Nanobody edits against a LexA family protein

The target is a LexA family protein from an unclassified Polynucleobacter: MTNTLNPDFSSHIFEQHFDIDGFLIANKAATYFFRVGSNAMAQAGINSGDRLVVDRSIKAKNRDTVVAVHEGQFLVRRLHVSNGRVELAAESEGYPLISLDSDEQLDIWGVVVGLVRKL

The starting binder is a nanobody, numbered sequentially along its chain rather than by antibody convention: QVQLVESGGGSVQAGGSLRLSCAASGQTSSLRILGWFRQAPGKEREGVAALFTRDGSTYYADSVKGRFTVSLDNAKNTVYLQMNSLKPEDTALYYCAAGLVSNVPPGDPDNYRYWGQGTQVTVSA

This is the structural model for those sequences.
């Protein structure tokens, strides 16, 4: 049976071959994968169970999503830095803003550059 | 709370050397980055050099690479900027700065919480 109508693909592109590692990883030696354990970043599209692609070789900038160590715990948050003042913001209700006092410090473990989710 | 006090500025002829010092006092164990900035008249403040306290890695602006060296003496809580082969373009007010966050861009002044009052460096032709 021949069909003379073809779907319009002008807004969608099909790829048969796609290099996931090459797409997600800029610096292989500094790239790690972390399983997300909370919904703190759900409104940013990061759900519990996702694997984050984390690059430890790049410097975190204001508004990056970061893996940070705060009070001995790993957290995934939005970084806000201005005039040396630091806040870690969740992107979900029920997770309060973490505002660091002037005597506190933050160790940013790495910058989130991608995620992988299996449906 | 941290206080930063710069010293070592002055006037030199082009090609000369100066060593700036920045003595840190207060709760210095919380510091994660120590930096040097400069501001020449009519220009924006720019990052010159920095040192990350946890791993000892350093940063230099392209304009000073190979001529300036940043170092830290933990026993004296003092950061140094050795400036060699000075040029008239290096004339500026030099500031010591310290920040509480690791792994942020070291040339961006927004990443620094504490600032010194500055020390003048003047390089004559």
């Amino acid at each position: 049976m021949t069909n003379t109508l073809n779907p319009d693909f002008s807004s969608h592109i099909f790829e048969q071959h796609f290099d996931i590692d090459g797409f997600l990883i800029a610096n292989k030696a500094a790239t790690y994968f972390f399983r997300v354990g909370s919904n703190a970043m759900a409104q940013a599209g990061i759900n519990s169970g996702d694997r984050l692609v984390v690059d430890r070789s790049i410097k975190a900038k204001n508004r990056d999503t970061v893996v940070a160590v705060h009070e001995g715990q790993f957290l995934v948050r939005r970084l806000h830095v201005s005039n040396g003042r630091v806040e870690l913001a969740a992107e979900s209700e029920g997770y309060p803003l973490i505002s660091l006092d002037s005597d506190e410090q933050l160790d940013i473990w790495g910058v989130v550059v991608g995620l992988v989710r299996k449906l | 709370q941290v206080q930063l006090v710069e010293s070592g500025g002055g006037s030199v002829q082009a090609g000369g050397s100066l060593r700036l010092s920045c003595a840190a006092s207060g709760q210095t164990s919380s510091l994660r980055i120590l930096g040097w900035f400069r501001q020449a008249p009519g220009k924006e403040r720019e990052g010159v050099a920095a040192l990350f306290t946890r791993d000892g890695s350093t940063y230099y602006a392209d304009s000073v690479k190979g001529r300036f060296t940043v170092s830290l003496d933990n026993a004296k809580n003092t950061v140094y900027l050795q400036m060699n082969s000075l040029k008239p373009e290096d004339t500026a007010l030099y500031y010591c700065a310290a920040g509480l966050v690791s792994n942020v861009p070291p040339g961006d002044p927004d990443n620094y919480r504490y600032w010194g009052q500055g020390t003048q460096v003047t390089v004559s032709a």

All structures and effects on binding here come from computational prediction, not laboratory measurement.

Mutant 1. The binder edits are p.Val101Thr and p.Asn111Asp, both in CDR3. Val101 packs against target Val86, Leu106 and Ile108, while Asn111 grazes target Val81 and Gly84. The double mutation severely compromises predicted affinity, so the start remains the running best. No reliable pose emerges. A hydroxyl in a hydrophobic patch or a new charge beside it could be responsible.

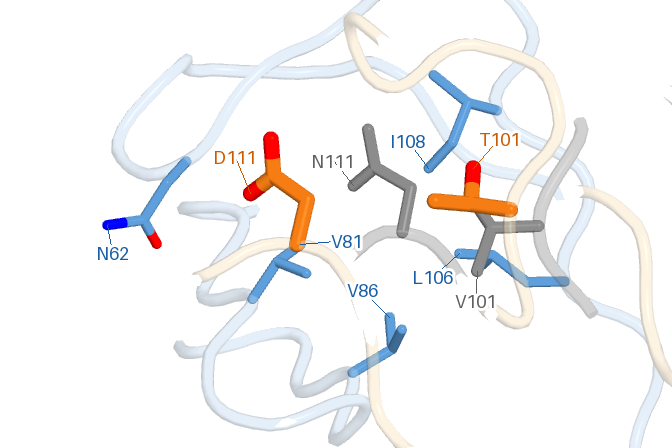
Edits p.Val101Thr and p.Asn111Asp (old side chains gray, new orange) near target Val81, Val86, Leu106 and Ile108 (blue). Each close-up shows one of several predicted models, with close polar atoms joined by dashes; the discussion ignores those that don't recur across predictions.

Mutant 2. The edit p.Asn111Arg alone replaces that light contact with target Val81 and Gly84. Carrying it, the binder forms a predicted interaction far weaker than that of the running best. The complex has no dependable placement, suggesting that a long, charged side chain fits poorly here.

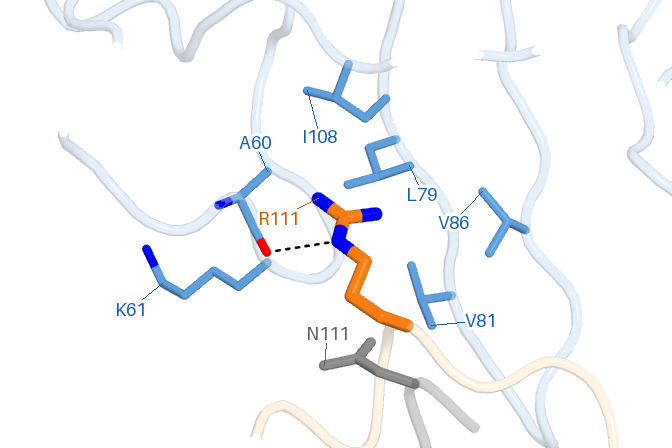
Edit p.Asn111Arg near target Leu79, Val81 and Val86.

Mutant 3. The edit p.Asp110Arg changes a CDR3 residue whose backbone hydrogen-bonds to the backbone of target Asn83 and Gly84. With it in place, predicted binding falls sharply. The pose is again uncertain. Arginine's bulk or reversed charge may keep the two backbones apart.

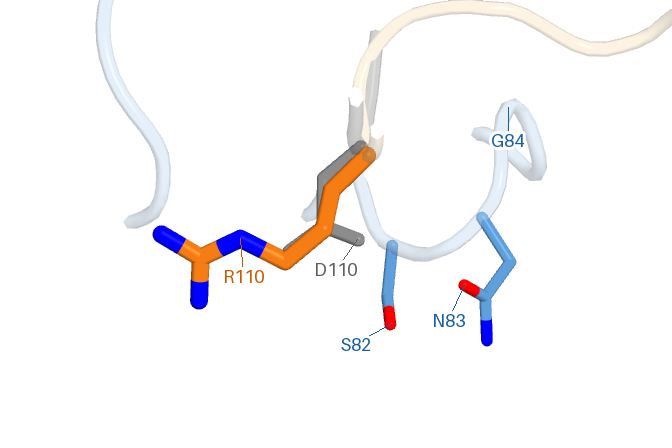
Edit p.Asp110Arg, overlaid on the earlier design's pose, with target Ser82, Asn83 and Gly84.

Mutant 4. The edits are p.Arg54Lys in CDR2 and p.Tyr114Asp in CDR3. Arg54 forms a salt bridge with target Asp107, and Tyr114 hydrogen-bonds to the backbone of target Ser102. The pair compromises predicted affinity. Lys54 keeps the bridge, but Asp114 makes no lasting contact, and binder Leu100 stops packing against target Ser102. Losing tyrosine's reach is the likelier cause, though neither edit is isolated.

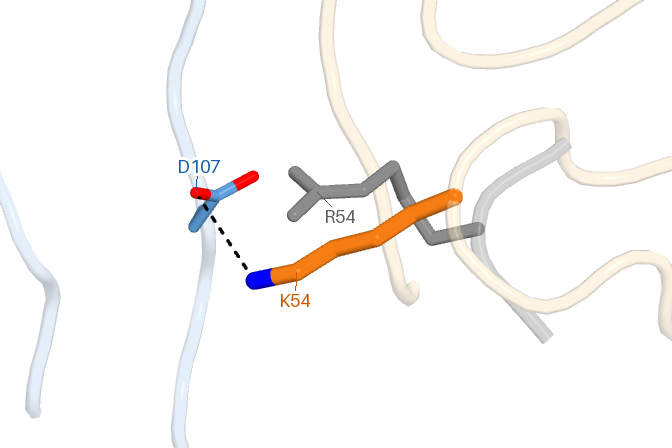
Edit p.Arg54Lys with target Asp107.

Mutant 5. The edit p.Pro105Glu changes a CDR3 proline resting against target Lys59 and Lys61. Carrying it, the binder forms a predicted interaction far stronger than that of the running best, and takes its place. Glu105 keeps the packing and adds a backbone hydrogen bond with target Ala60. Binder Ser102 and Asn103 gain hydrogen bonds to target Asp107 and Lys59, respectively. Glutamate probably helps by supplying the backbone NH that proline lacks. Its charge may also suit the lysines, although no salt bridge appears.

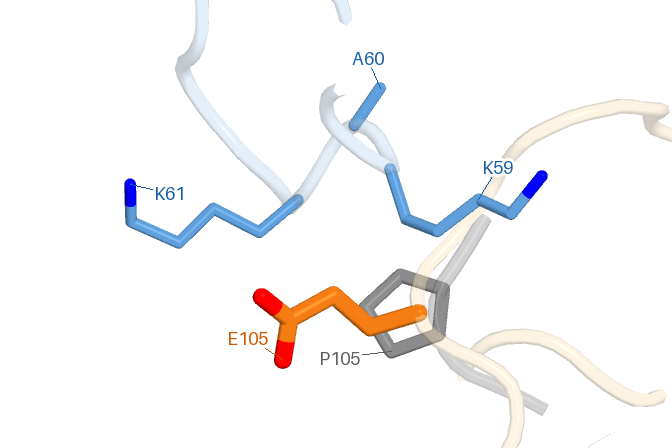
Edit p.Pro105Glu with target Lys59, Ala60 and Lys61.

Mutant 6. The edits p.Gly99Val and p.Asp108Ser change CDR3 residues with no persistent target contact. With both in place, predicted binding falls steeply. Neither new residue engages the target, yet binder Leu100 loses its backbone bond with target Leu106, and binder Asp110 leaves target Ser82. An indirect change in loop shape is plausible.

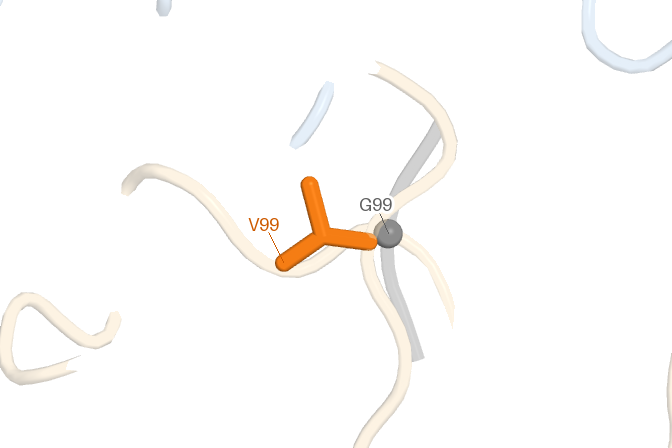
Edit p.Gly99Val, with no target residue close enough to draw.

Mutant 7. The edits are p.Ser102Asn and p.Val104Trp in CDR3. Binder Ser102 hydrogen-bonds to target Leu106, Asp107 and Ile108, while Val104 brushes target Lys59, Ala60, Leu79 and Ile108. The double mutation greatly compromises predicted affinity. Trp104 lies against target Ala60, and Asn102 keeps none of serine's bonds. Either larger side chain might pry the loop from the target.

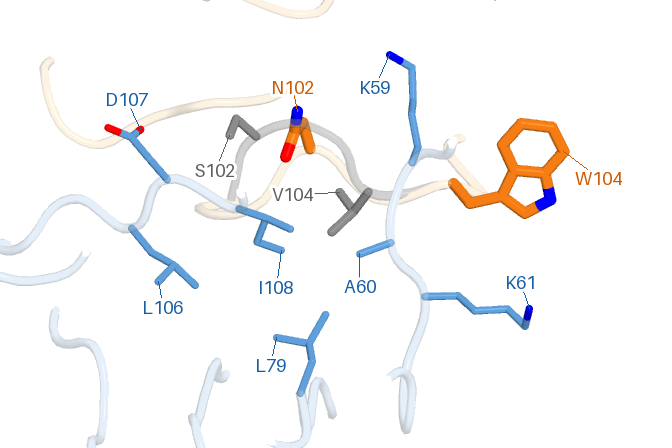
Edits p.Ser102Asn and p.Val104Trp near target Ala60, Leu106, Asp107 and Ile108.

Mutant 8. The edits are p.Asp55Glu in CDR2 and p.Leu100Pro in CDR3. Asp55 has no stable contact. Binder Leu100 packs against target Ser102 and Glu104 and shares a backbone bond with target Leu106. Carrying both edits, the binder forms a predicted interaction stronger than that of the running best, and both are carried forward. Pro100 keeps only the backbone bond, Glu55 just reaches target Lys59, and binder Arg113 gains bonds to the backbone of target Gly84 and Asp101. A stiffer loop or a longer acid near lysine could explain the gain.

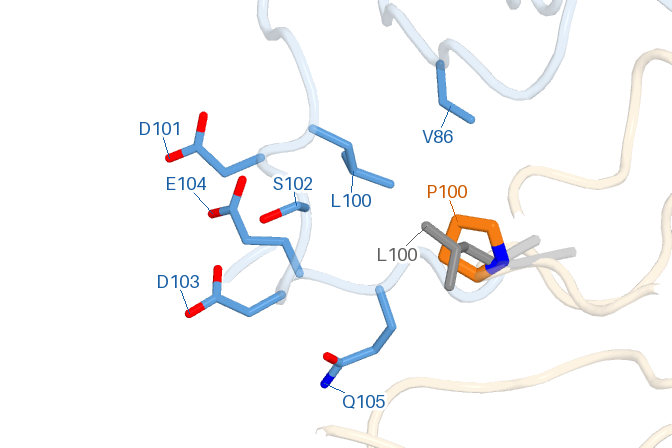
Edit p.Leu100Pro beside target residues Leu100 to Gln105.

Mutant 9. The edits are p.Val101Thr and p.Asn103Ser. Val101 sits against target Val86, Leu106 and Ile108, and Asn103 hydrogen-bonds to target Lys59, Ala60 and Ile108. With both in place, predicted binding falls drastically. No trustworthy pose results. Threonine at 101 recurs from mutant 1, raising suspicion of it, but serine may also be too short to replace asparagine.

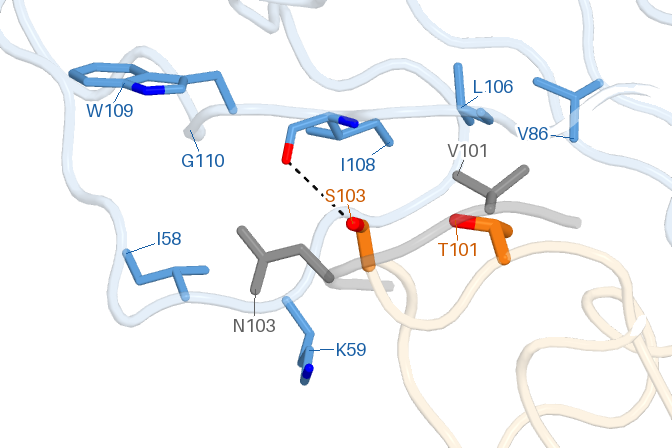
Edits p.Val101Thr and p.Asn103Ser near target Lys59, Val86, Leu106 and Ile108.

Mutant 10. The edits are p.Arg54Leu and p.Pro100Leu. Arg54 by now lacks a consistent contact, and Pro100 shares a backbone bond with target Leu106. The pair spares predicted affinity, and the running best is unchanged. Leu54 skims target Asp107, and binder Leu100 keeps the backbone bond while packing against target Glu104. Binder Arg113 loses its two recent bonds as Glu55 gains a salt bridge with target Lys59. These shifts may offset each other, and neither Arg54 nor Pro100 looks essential.

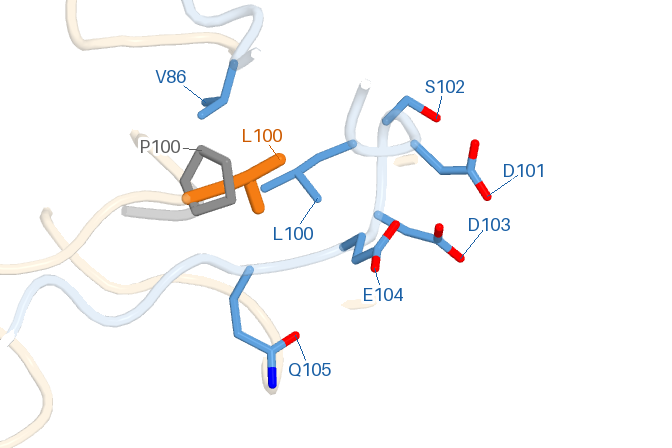
Edit p.Pro100Leu beside target residues Leu100 to Gln105.

Mutant 11. The edits are p.Pro100Arg and p.Glu105Pro. Pro100 and Glu105 make backbone bonds with target Leu106 and Ala60, respectively, and Glu105 also lies against target Lys59 and Lys61. Carrying both edits, the binder forms a predicted interaction much weaker than that of the running best. Both backbone bonds disappear, although Arg100 bonds to the backbone of target Ser102 and Glu104. Undoing the edit of mutant 5 probably accounts for much of the loss, and arginine may add to it.

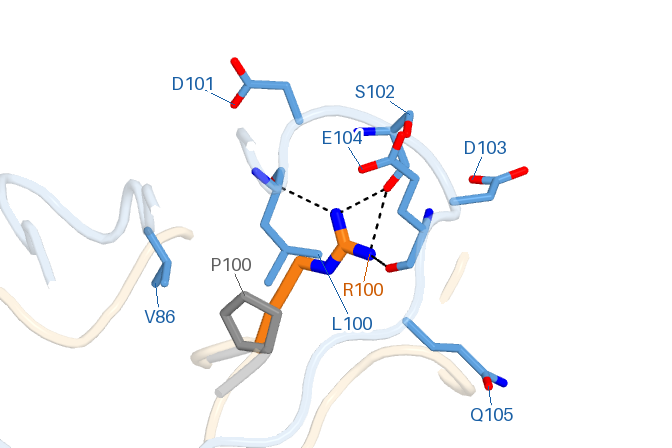
Edit p.Pro100Arg beside target residues Leu100 to Gln105.

Mutant 12. The edits are p.Val101Asn and p.Asp110Asn. Val101 covers target Val86, Leu106 and Ile108, while Asp110 touches target Ser82 and bonds to the backbone of target Asn83 and Gly84. With both in place, predicted binding falls a long way. The pose shifts, and binder residues 100 and 102 lose their backbone bonds with target Leu106. Asn110 still bonds to the same turn, whereas Asn101 trades its packing for a hydrogen bond. Lost hydrophobic contact is the likelier cause, though the missing charge could matter.

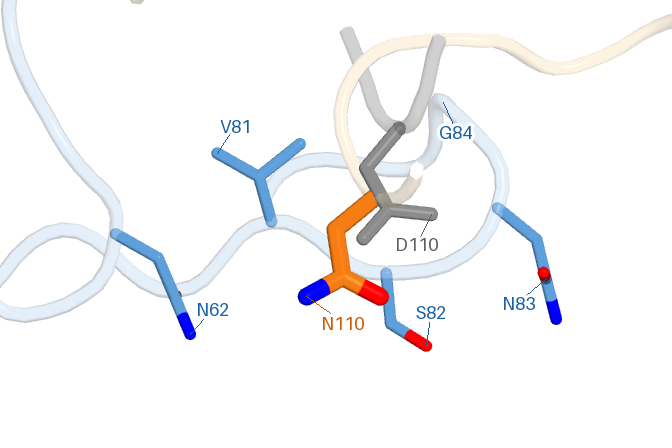
Edit p.Asp110Asn near target Ser82, Asn83 and Gly84.

Mutant 13. The edits are p.Glu55Trp and p.Asn103Gly. Glu55 lightly touches target Lys59, while Asn103 bonds to target Lys59, Ala60 and Ile108 and packs against that isoleucine. The double mutation compromises predicted affinity. Trp55 finds no regular partner, and Gly103 retains only the backbone bond with target Ala60. Asparagine's side chain probably helps tie the two target segments to the binder, though the lost acid may contribute.

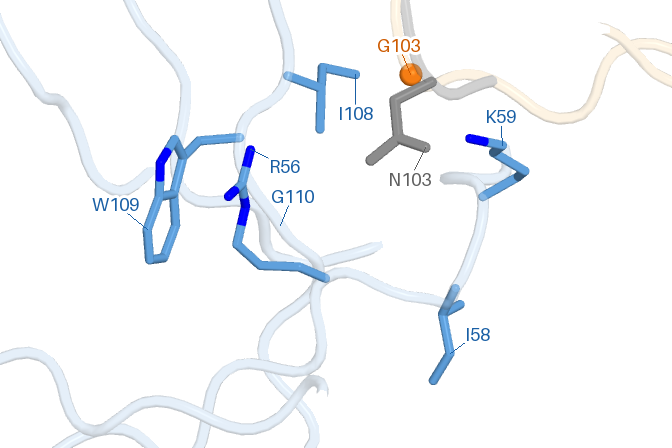
Edit p.Asn103Gly near target Lys59 and Ile108.

Mutant 14. The edits are p.Gly56Asp in CDR2 and p.Val104Ile. Gly56 has no sustained contact, and Val104 grazes target Lys59, Ala60, Leu79 and Ile108. Carrying both, the binder forms a predicted interaction stronger than that of the running best, and succeeds it. Asp56 stays clear of the target, while Ile104 brushes target Val81 instead of Ile108. Binder Pro100 gains packing against target Gln105, and Arg113 bonds to the backbone of target Ser102. Isoleucine may fill the space slightly better, but these contacts do not single out either edit.

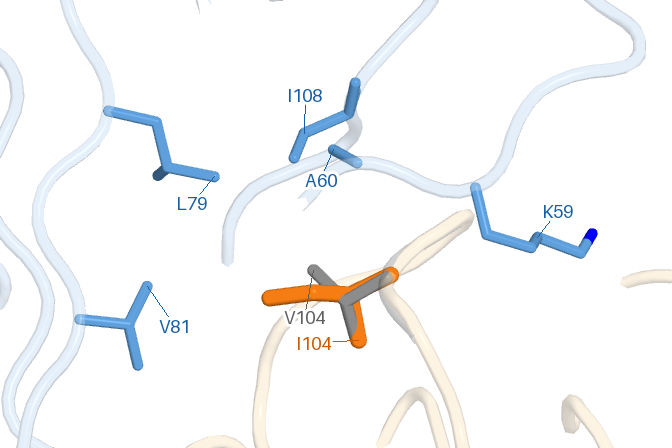
Edit p.Val104Ile with target Lys59, Ala60, Leu79, Val81 and Ile108.

Mutant 15. The edit p.Gly99Val alone changes a glycine with no lasting target contact. With it in place, predicted binding stays level, and the edit is not kept. Val99 just reaches target Leu100, and small gains and losses elsewhere seem to balance. This points toward p.Asp108Ser as the problem in mutant 6, although the background differs.

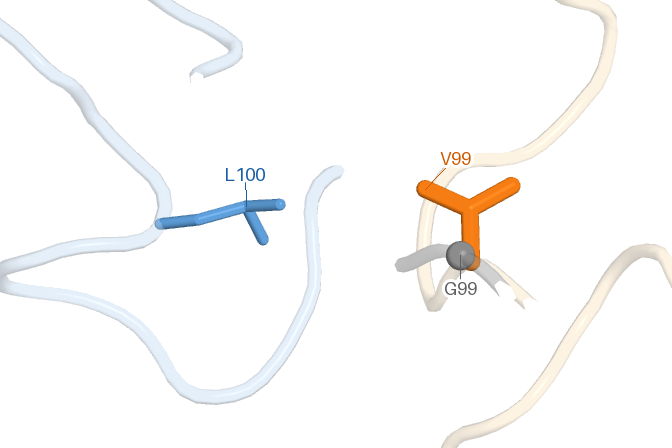
Edit p.Gly99Val with target Leu100.

Mutant 16. The edit p.Phe52Tyr changes a CDR2 ring that packs against target Lys59. The mutation spares predicted affinity and is not retained. Tyr52 packs the same way, so the added hydroxyl appears to contribute little.

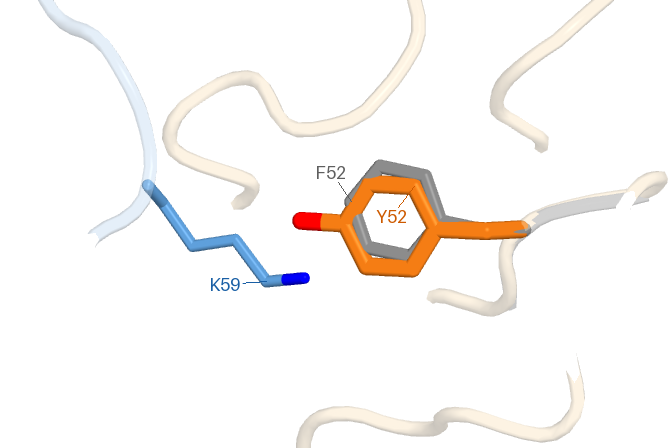
Edit p.Phe52Tyr with target Lys59.

Mutant 17. The edit p.Leu34Phe changes a CDR1 residue that does not steadily touch the target. Carrying it, the binder forms a predicted interaction that roughly matches that of the running best, which stands. Phe34 also stays off the interface, presumably explaining the lack of effect.

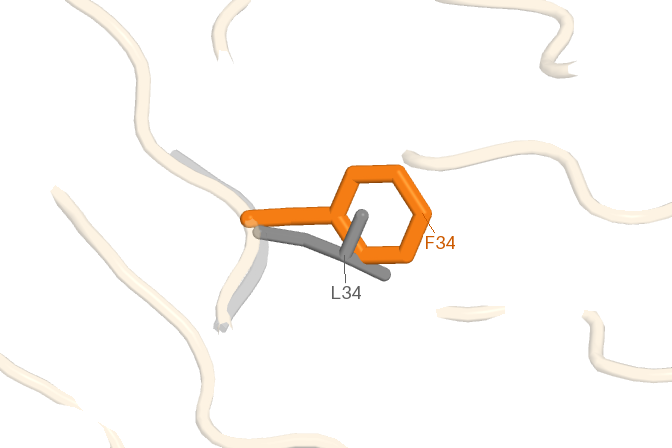
Edit p.Leu34Phe, with no target residue within drawing range.

Mutant 18. The edits are p.Ser102Ile and p.Tyr114Asn. Binder Ser102 bonds to the backbone of target Leu106 and Ile108, and Tyr114 to that of target Ser102. With both in place, predicted binding falls. Ile102 keeps the Leu106 bond and packs against target Asp107 but loses the Ile108 bond. Asn114 makes no stable contact, and binder Arg113 lets go of target Gly84 and Asp101. Either missing hydroxyl could be responsible.

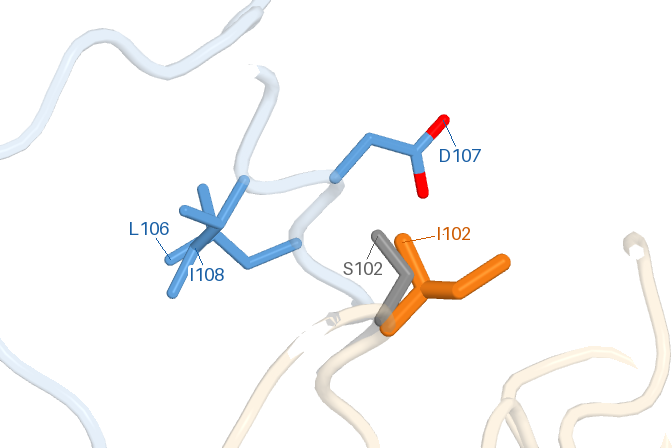
Edit p.Ser102Ile with target Leu106, Asp107 and Ile108.

The overall best is mutant 14, which carries p.Asp55Glu, p.Gly56Asp, p.Leu100Pro, p.Val104Ile and p.Pro105Glu. It has a confidently modelled interface and is predicted to bind far better than the start.

Its sequence is: QVQLVESGGGSVQAGGSLRLSCAASGQTSSLRILGWFRQAPGKEREGVAALFTREDSTYYADSVKGRFTVSLDNAKNTVYLQMNSLKPEDTALYYCAAGPVSNIEPGDPDNYRYWGQGTQVTVSA

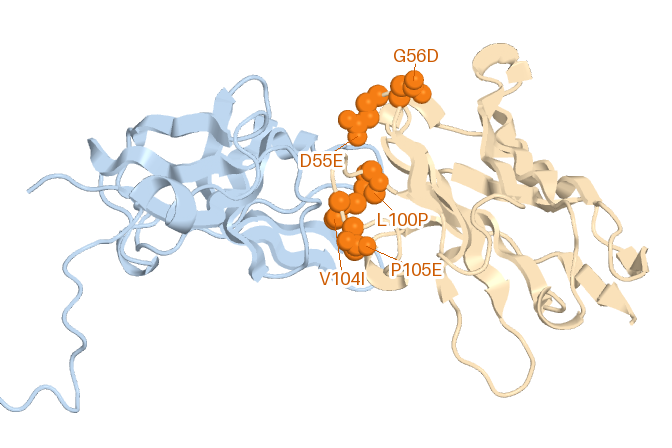
The final complex, with the target pale blue, the binder pale orange and side chains that differ from the start as orange spheres.

For this target, the predictions favor a CDR3 that hydrogen-bonds along the backbone of target Leu106, Ile108 and Ala60. Binder position 101 appears to need a hydrophobic side chain against target Val86, Leu106 and Ile108. Small polar serine suits binder position 102, asparagine 103, and a medium aliphatic residue 104, though all these preferences come from paired edits. The clearest gain is glutamate in place of proline at binder position 105, beside target Lys59 and Lys61.

Around this core, the predictions favor keeping binder Asp110 at the target's Ser82 to Gly84 turn, Arg113 and Tyr114 bonded to target backbone, and Asn111 and probably Asp108 unchanged. Binder Arg32 pairs with target Asp107, while an aromatic ring at binder position 52 and Glu55 meet target Lys59. Binder positions 34, 54 and 99 tolerate some change, and 100 accepts proline or leucine. The predictions disfavor arginine at binder positions 110 or 111 and proline at 105, and argue more tentatively against polar residues at 101, bulk at 102 or 104, and short side chains at 103 or 114.